# Shaping a nanobody against an RNase III domain

A glutamate stands out in this site: it is a charged residue on a helix that otherwise offers the binder mostly hydrophobic side chains. The target is the RNase III domain of Ribonuclease 3 from *Francisella philomiragia* subsp. *philomiragia*, and the binder is a 126-residue nanobody. All structures and binding outcomes here come from building and scoring computer models, with nothing measured.

Target: YSRLYKILGYSFKNYTLLVRALTHRSKTKKNYERLEFLGDSILGFVIAEVLYMEFPDLAEGKLSQIRSKLVKGVTLANLALNFKLDEYIILGASEQGGHKREKILEDVFEAIIGAIYLDSD

Starting nanobody: QVQLQESGGGLVAAGGSLRLSCAASGNINGGFIVGWYRQAPGKERELVASILGDDITYYADSVKGRFTISRDNAKNTVYLAMASLKPEDTAVYYCAAYDVLQVAIARRSIDELLYWGQGTQVTVSS

Backbone model:
């Protein structure tokens, strides 16, 4: 995983967290879904913090609109492709060939954020 | 990977105008915040203006009403239009950018995620 660590700018201490974040439910029960749930909340917080700090004159309604646009599934999926996450996604037989599906890419991106949070303290 | 190239600096009389350009080698349209910073001799670098998307902007109080930041998505370029220039605006102007979404992953400060241009000198004569 050394190439992935370089692209992410983070090196996992717990290999199991990384593998879980990359694993679709079609493969196993120990998959990315719970990490995705956690990662979704962390992503929302980080983006809200950045927007709050960078645009102090914007009203809350506008900040919420900008955050919603930035976390759209297609936006997250494109970023996941830029990180080469499609090359590392683990799919079960029923999902083979789905490594570039927008929903899977979006979910894995959020799961990676959740996994990094748990691995880094 | 993003590379940034500033242009449009020079010598101008007080009250004059200049337009700075920041051309990017990678796509900076999505979740990128692009900012213009300046550093006068013996001073710290300061944010002058920033843009997210097409029209989400911030301006420092010292330049409000005089400077305008804008983006041309077709040219992948961000501009700083500077009007009513004062000698106090004399500085090296830097373009810098970062992806908001990458902040969630990198576990690093925004300062470590910024891509910087080389800078362009603006000199306002009295």
């Amino acid at each position: 995983y050394s190439r992935l660590y370089k692209i992410l700018g983070y090196s996992f201490k717990n290999y199991t967290l990384l593998v879980r974040a990359l694993t679709h439910r079609s493969k196993t029960k120990k998959n990315y879904e719970r990490l995705e749930f956690l990662g979704d909340s962390i992503l929302g917080f980080v983006i809200a913090e950045v927007l709050y700090m960078e645009f102090p004159d914007l009203a809350e309604g506008k900040l919420s609109q900008i955050r919603s646009k930035l976390v759209k599934g297609v936006t997250l999926a494109n970023l996941a492709l830029n990180f080469k996450l499609d090359e590392y996604i683990i799919l079960g037989a029923s999902e083979q060939g789905g490594h570039k599906r927008e929903k899977i890419l979006e979910d894995v991106f959020e799961a990676i954020i959740g996994a990094i949070y748990l691995d880094s303290d | 990977q993003v590379q940034l190239q500033e242009s449009g600096g020079g010598l101008v009389a007080a009250g004059g105008s200049l337009r700075l350009s920041c051309a990017a080698s990678g796509n900076i349209n999505g979740g990128f915040i692009v900012g213009w910073y300046r550093q006068a001799p013996g001073k710290e670098r300061e944010l002058v203006a920033s843009i997210l998307g097409d029209d989400i902007t911030y301006y420092a109080d010292s330049v409000k009403g005089r400077f305008t930041i804008s983006r041309d998505n077709a040219k992948n370029t961000v501009y700083l239009a500077m009007a009513s220039l004062k000698p106090e605006d004399t500085a090296v102007y830097y373009c810098a950018a970062y992806d908001v979404l990458q902040v969630a992953i990198a576990r690093r400060s925004i300062d470590e995620l910024l891509y910087w241009g080389q800078g362009t000198q603006v000199t306002v004569s009295s």

Numbering runs sequentially along each chain, without an antibody scheme. Initially, the binder's CDR1 and CDR2 loops gather around target Phe55, while CDR3 runs from target Glu54 across a hydrophobic helical surface. Edits are always in the binder, and each mutant is compared with the parent sequence, the best design so far.

## Tyr98→Asn

Tyr98, in CDR3, lies against target Val50 and hydrogen-bonds to Glu54. The mutant ranks far lower, and the model cannot place it reliably. Asparagine can also donate a hydrogen bond, but probably lacks the reach and packing surface of the ring.

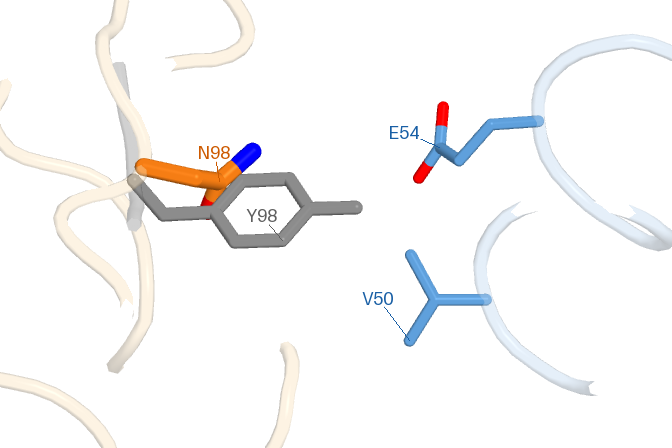
Tyr98→Asn overlaid on the parent pose near target Val50 and Glu54, with the old side chain gray, the new one orange and target residues blue. Dashes in these pictures mark polar contacts in a single prediction; the text counts only contacts that most of the models share.

## Ala104→Pro/Arg107→Gln

In CDR3, Ala104 touches target Val46 and Ile113, while Arg107 rests on Ile116 and hydrogen-bonds to Ser120. The pair outperforms the parent in silico and is carried forward. Proline keeps alanine's contacts, and glutamine keeps arginine's while adding packing on target Tyr10 and Ser120. A stiffer loop or a neutral side chain could help here, but their contributions cannot be separated.

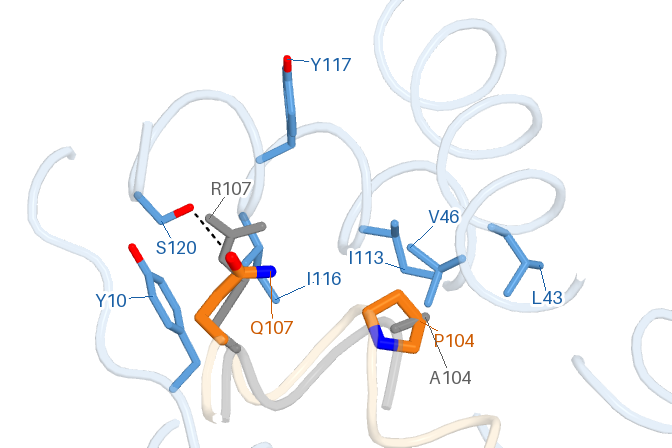
Ala104→Pro/Arg107→Gln with target Tyr10, Val46, Ile113, Ile116 and Ser120.

## Ile56→Thr

Ile56, in CDR2, nestles against target Phe55 and Ile66. This mutant underperforms badly in silico and yields no trustworthy pose. Threonine is similarly branched but smaller and more polar, which may weaken the packing in this sequence context.

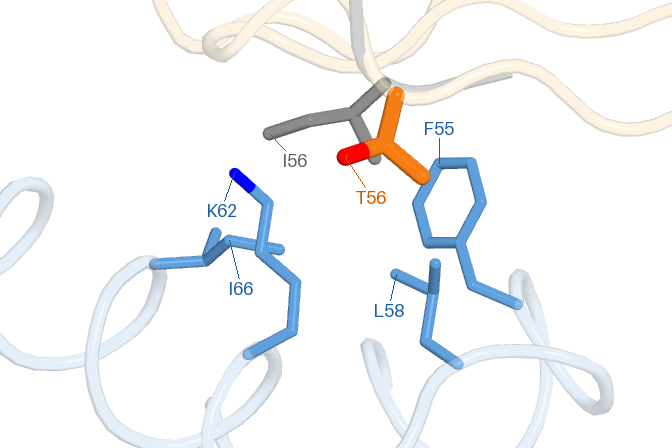
Ile56→Thr overlaid on the parent pose beside target Phe55 and Ile66.

## Ala106→Pro/Ile110→Val

Both CDR3 residues are peripheral: Ala106 grazes target Gly9 and Tyr10, and Ile110 grazes Val50. The mutant ranks much lower. Pro106 meets target Tyr10, Ile116 and Ser120, but Val110 has no consistent partner. Binder Tyr98 loses its packing on Glu54, and binder Gln102 its hydrogen bond to the backbone of target Leu8, suggesting that one or both edits distort the loop.

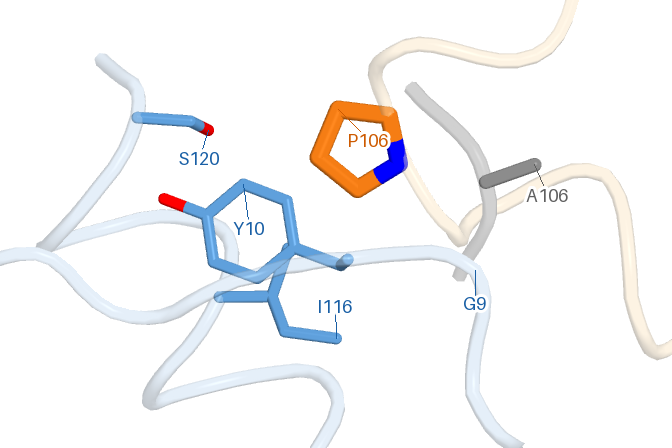
Ala106→Pro beside target Gly9, Tyr10, Ile116 and Ser120.

## Gly30→Trp/Ala106→Trp

Gly30, in CDR1, just brushes target Leu70, and Ala106 skims Gly9 and Tyr10. The double mutant underperforms in silico. Trp30 spreads over target Ile66, Lys69 and Leu70, and Trp106 sits on Gly9, but CDR3 gives up contacts with Leu8 and Tyr10. The added bulk may displace more useful packing than it supplies.

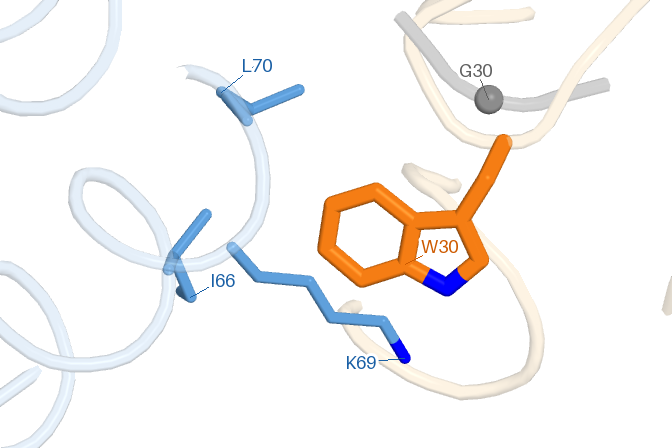
Gly30→Trp beside target Ile66, Lys69 and Leu70.

## Leu101→Ala

Leu101, in CDR3, leans on target Leu79. With alanine there, the design ranks far lower. The pose shifts: Ala101 meets target Phe83, and binder Val100 and Val103 both leave Val50, despite new contacts forming at Glu54. A large hydrophobic side chain at 101 seems to hold the loop in register.

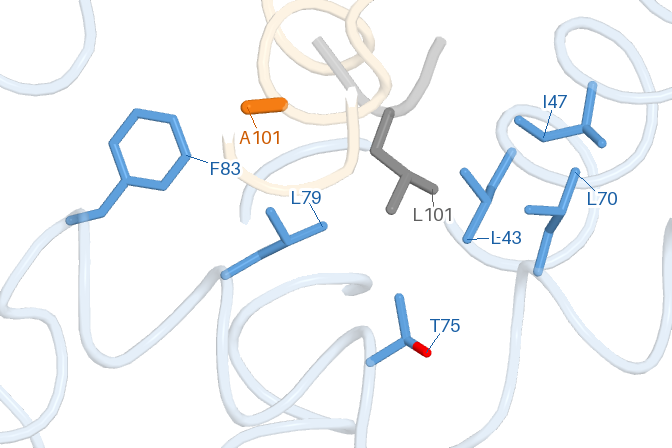
Leu101→Ala among target Leu43, Ile47, Leu79 and Phe83.

## Gly30→Ser/Pro104→Val

Gly30 lightly touches target Leu70, and Pro104 sits on Val46 and Ile113. Together these edits rank lower. Ser30 remains marginal and Val104 adds target Leu43, but binder Gln102 and Gln107 lose their hydrogen bonds. Proline may have been holding the loop in shape, although the serine's share is unknown.

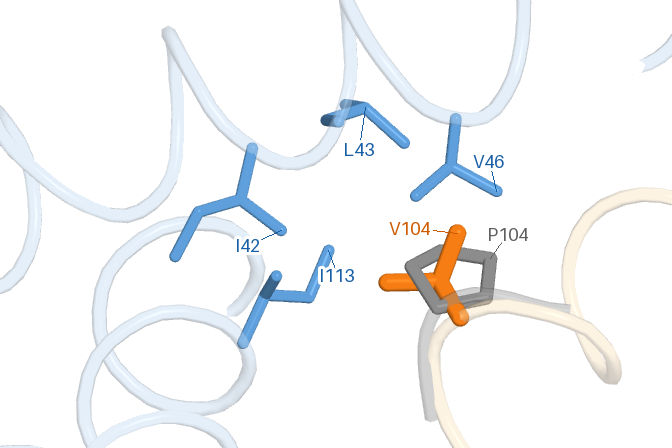
Pro104→Val with target Leu43, Val46 and Ile113.

## Gln102→Trp/Gln107→Met

Gln102 bonds to the backbone of target Leu8, while Gln107 contacts Tyr10 and Ile116 and bonds to Ser120. In silico, the mutant underperforms its parent. Trp102 finds target Phe83, and Met107 keeps only Ile116. Both hydrogen bonds disappear, and hydrophobic packing apparently does not repay the loss.

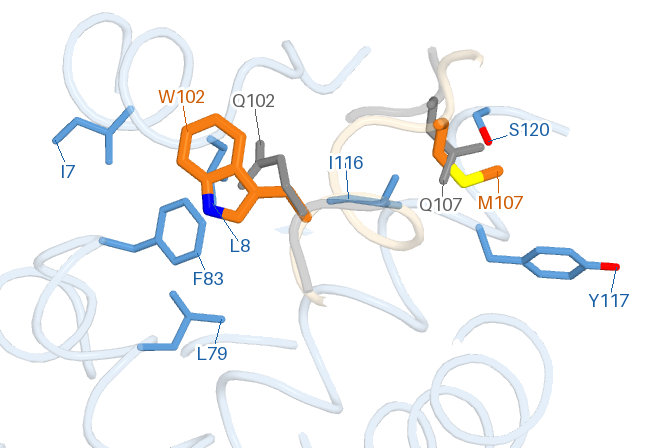
Gln102→Trp/Gln107→Met with target Leu8, Phe83, Ile116 and Ser120.

## Gly31→Thr/Ile56→Thr

Gly31, in CDR1, barely reaches target Leu70, and Ile56 contacts Phe55 and Ile66. The combination ranks higher and becomes the parent sequence. Thr31 now presses on Leu70, Thr56 retains both of isoleucine's partners, and binder Leu101 regains an earlier contact with target Ile47. Since Ile56→Thr alone fared poorly in the same parent, Thr31 makes the difference in this pairing, perhaps by adding packing or steadying CDR1.

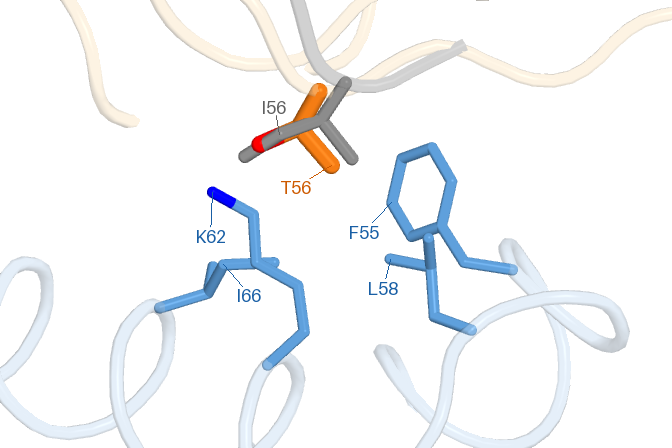
Ile56→Thr beside target Phe55, Leu58, Lys62 and Ile66.

## Ile105→Ala/Ala106→Trp

Ile105, in CDR3, fits among target Leu8, Phe83, Phe109 and Ile116, while Ala106 hardly touches Gly9 and Tyr10. The mutant underperforms by a wide margin in silico. Ala105 reaches only target Ile113. Trp106 takes over Leu8, Phe83 and Ile116, but binder residues 102, 104 and 107 each lose a contact. A neighboring ring looks like a poor substitute for a well-seated isoleucine.

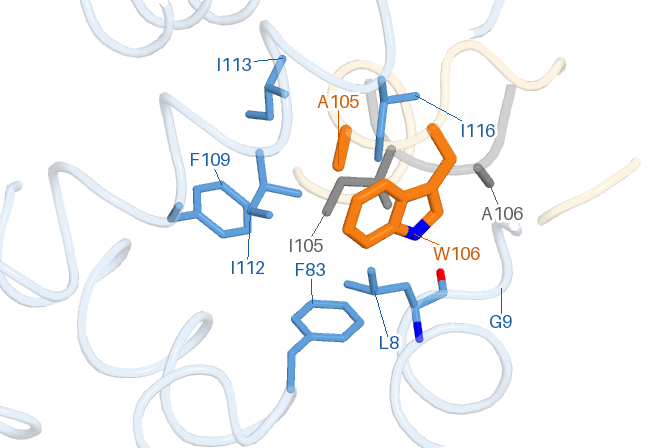
Ile105→Ala/Ala106→Trp with target Leu8, Phe83, Phe109, Ile113 and Ile116.

## Leu52→Val/Gln107→Met

Leu52, in CDR2, spans target Phe55 and Leu70, and Gln107 lies along Tyr10, Ile116 and Ser120. This pair ranks lower. The shorter valine keeps only Phe55, and methionine packs on Tyr10 and Ile116 without bonding to Ser120. Either loss could be responsible.

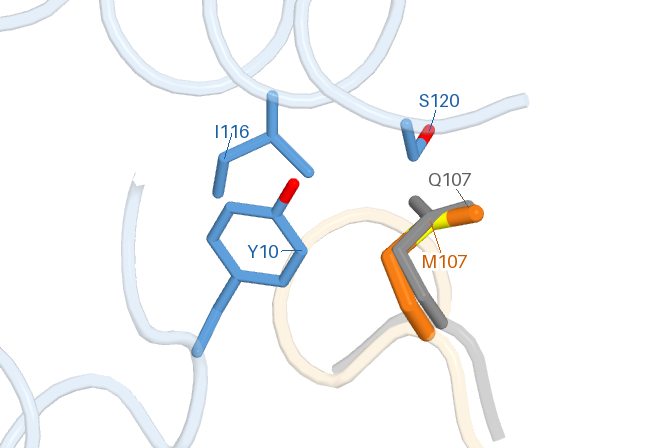
Gln107→Met beside target Tyr10, Ile116 and Ser120.

## Tyr58→Glu/Asp99→Ser

Tyr58, in CDR2, covers target Phe55 and Pro56, whereas Asp99, in CDR3, only grazes Leu79. The mutant falls far below the parent in the ranking. It adopts a different pose, with Glu58 forming a salt bridge to target Lys62 and Ser99 making no stable contact. Replacing a ring with a charge plausibly undoes the packing around Phe55, though Asp99 could also support the loop.

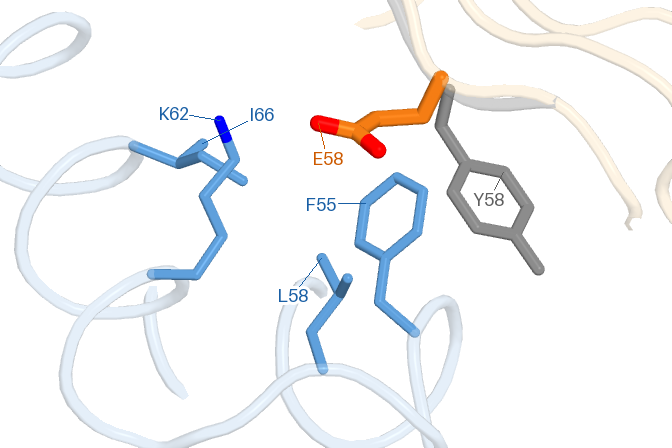
Tyr58→Glu with the parent overlaid on the new pose, near target Phe55 and Lys62.

## Ser50→Leu/Thr57→Asp

In CDR2, Ser50 brushes target Glu54 and Phe55, and Thr57 brushes Phe55. The result underperforms in silico. Leu50 packs on target Phe55 and Leu58, while Asp57 contacts Lys62 and Ile66 and forms a salt bridge with Lys69. However, binder Thr31, Ile33 and Leu52 lose their respective contacts with Leu70, Glu54 and Phe55, so the new interactions may pull the loops out of a better arrangement.

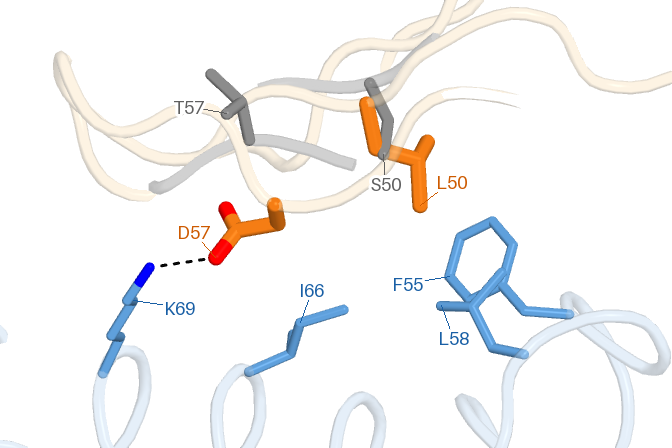
Ser50→Leu/Thr57→Asp with the parent overlaid on the new pose, near target Phe55, Leu58, Ile66 and Lys69.

## Tyr98→Glu

In the current parent, Tyr98 both rests on and hydrogen-bonds to target Glu54. Glutamate here ranks far lower and leaves the pose uncertain. Like asparagine it lacks the ring, and it would probably also repel Glu54.

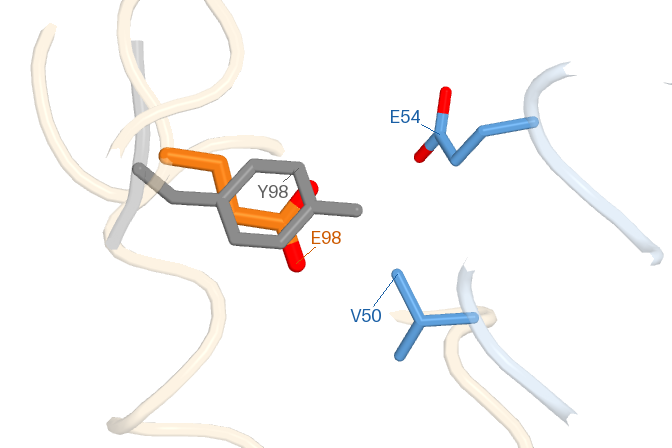
Tyr98→Glu overlaid on the parent pose near target Val50 and Glu54.

## Gly30→Tyr

Gly30 still makes only glancing contact with target Leu70. The mutant ranks about level with the parent, which is retained. Tyrosine merely skims target Lys69 and Leu70, suggesting that this position has room for a ring but little use for one.

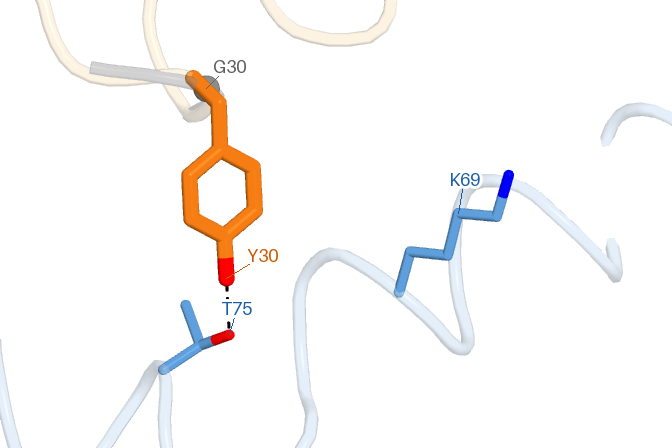
Gly30→Tyr near target Lys69 and Thr75.

## Ser50→Arg

Binder Ser50 sits at the fringe of target Glu54 and Phe55. The ranking is essentially unchanged, and the parent stays. Arginine packs on both residues and makes a salt bridge and a backbone hydrogen bond with Glu54. The cost of desolvating and immobilizing it may cancel these gains.

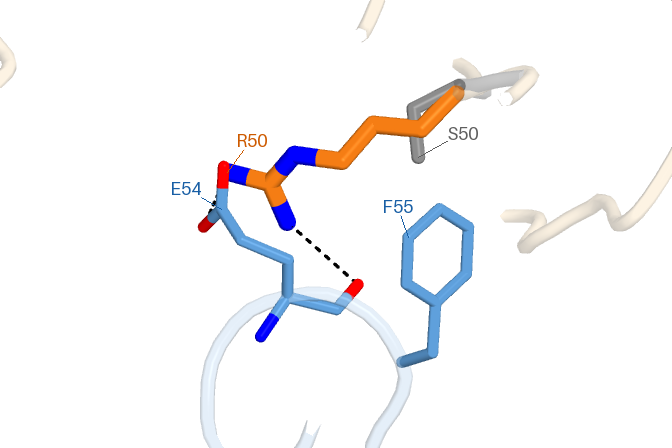
Ser50→Arg beside target Glu54 and Phe55.

## Leu101→Phe

Leu101 now contacts target Ile47 and Leu79. Phenylalanine outperforms it in silico, and the edit is kept. The ring holds both contacts and adds target Leu43, Leu70, Leu76 and Phe109, although binder Thr31 and Leu52 let go of Leu70. Alongside the alanine result, this suggests a hydrophobic pocket that leucine only partly fills.

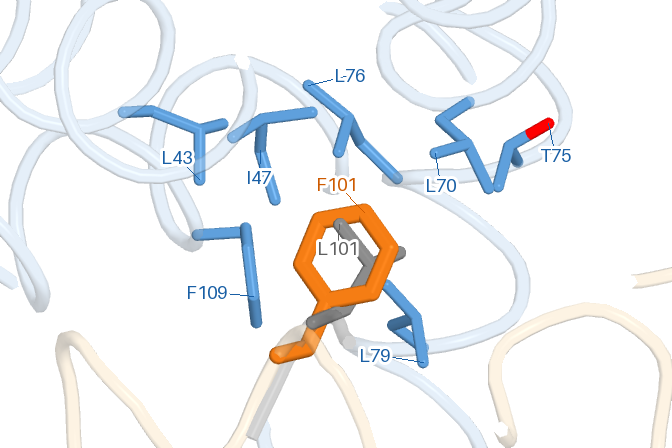
Leu101→Phe among target Leu43, Ile47, Leu70, Leu76, Leu79 and Phe109.

## Ser50→Gly

Ser50 again has only faint contact with target Glu54 and Phe55. This mutant ranks far lower, with no dependable pose. Such light contacts do not explain the drop. Since arginine was tolerated, glycine may simply make this part of the binder too flexible.

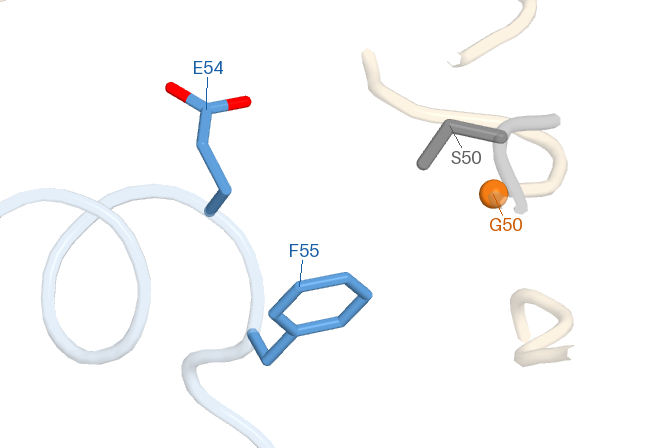
Ser50→Gly beside target Glu54 and Phe55.

## What this target wants

The best design carries Gly31→Thr/Ile56→Thr/Leu101→Phe/Ala104→Pro/Arg107→Gln. It ranks far higher than the starting nanobody, and its interface is predicted with confidence.

Final nanobody: QVQLQESGGGLVAAGGSLRLSCAASGNINGTFIVGWYRQAPGKERELVASILGDDTTYYADSVKGRFTISRDNAKNTVYLAMASLKPEDTAVYYCAAYDVFQVPIAQRSIDELLYWGQGTQVTVSS

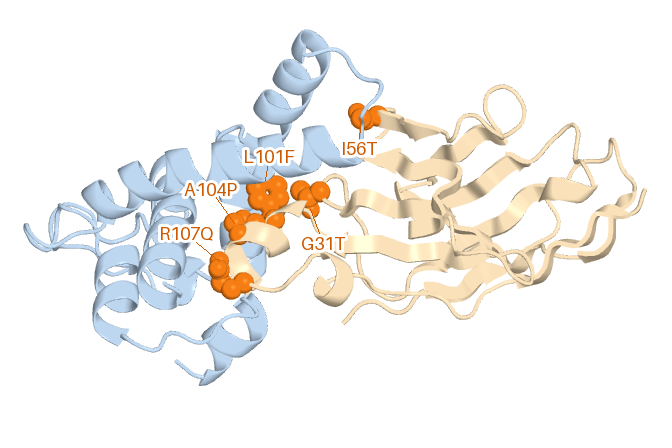
The final complex, with the target pale blue, the binder pale orange and side chains that differ from the start shown as orange spheres.

The predictions favor a hydrophobic CDR3 fitted closely to the target's helices. Binder position 101 does best with a large aromatic side chain in the pocket around target Ile47, Leu79 and Phe109. Val100, Val103, Pro104 and Ile105 cover the adjoining surface. Polar groups suit the edges, where Tyr98 bonds to target Glu54, Gln102 to the Leu8 backbone and Gln107 to Ser120.

Around target Phe55, the models favor keeping the packing of binder Ile33, Leu52, Thr56 and Tyr58, with Thr56 accompanied by Thr31. Nearby, binder Lys64 pairs with target Asp57.

The predictions argue against losing the ring at 98, shrinking 101 or putting glycine at 50. On weaker evidence from paired edits, they also disfavor alanine at 105, proline or tryptophan at 106, methionine at 107 and glutamate at 58. Extra rings and salt bridges at the rim bring no predicted gain in these mutants, whereas filling the central pocket does.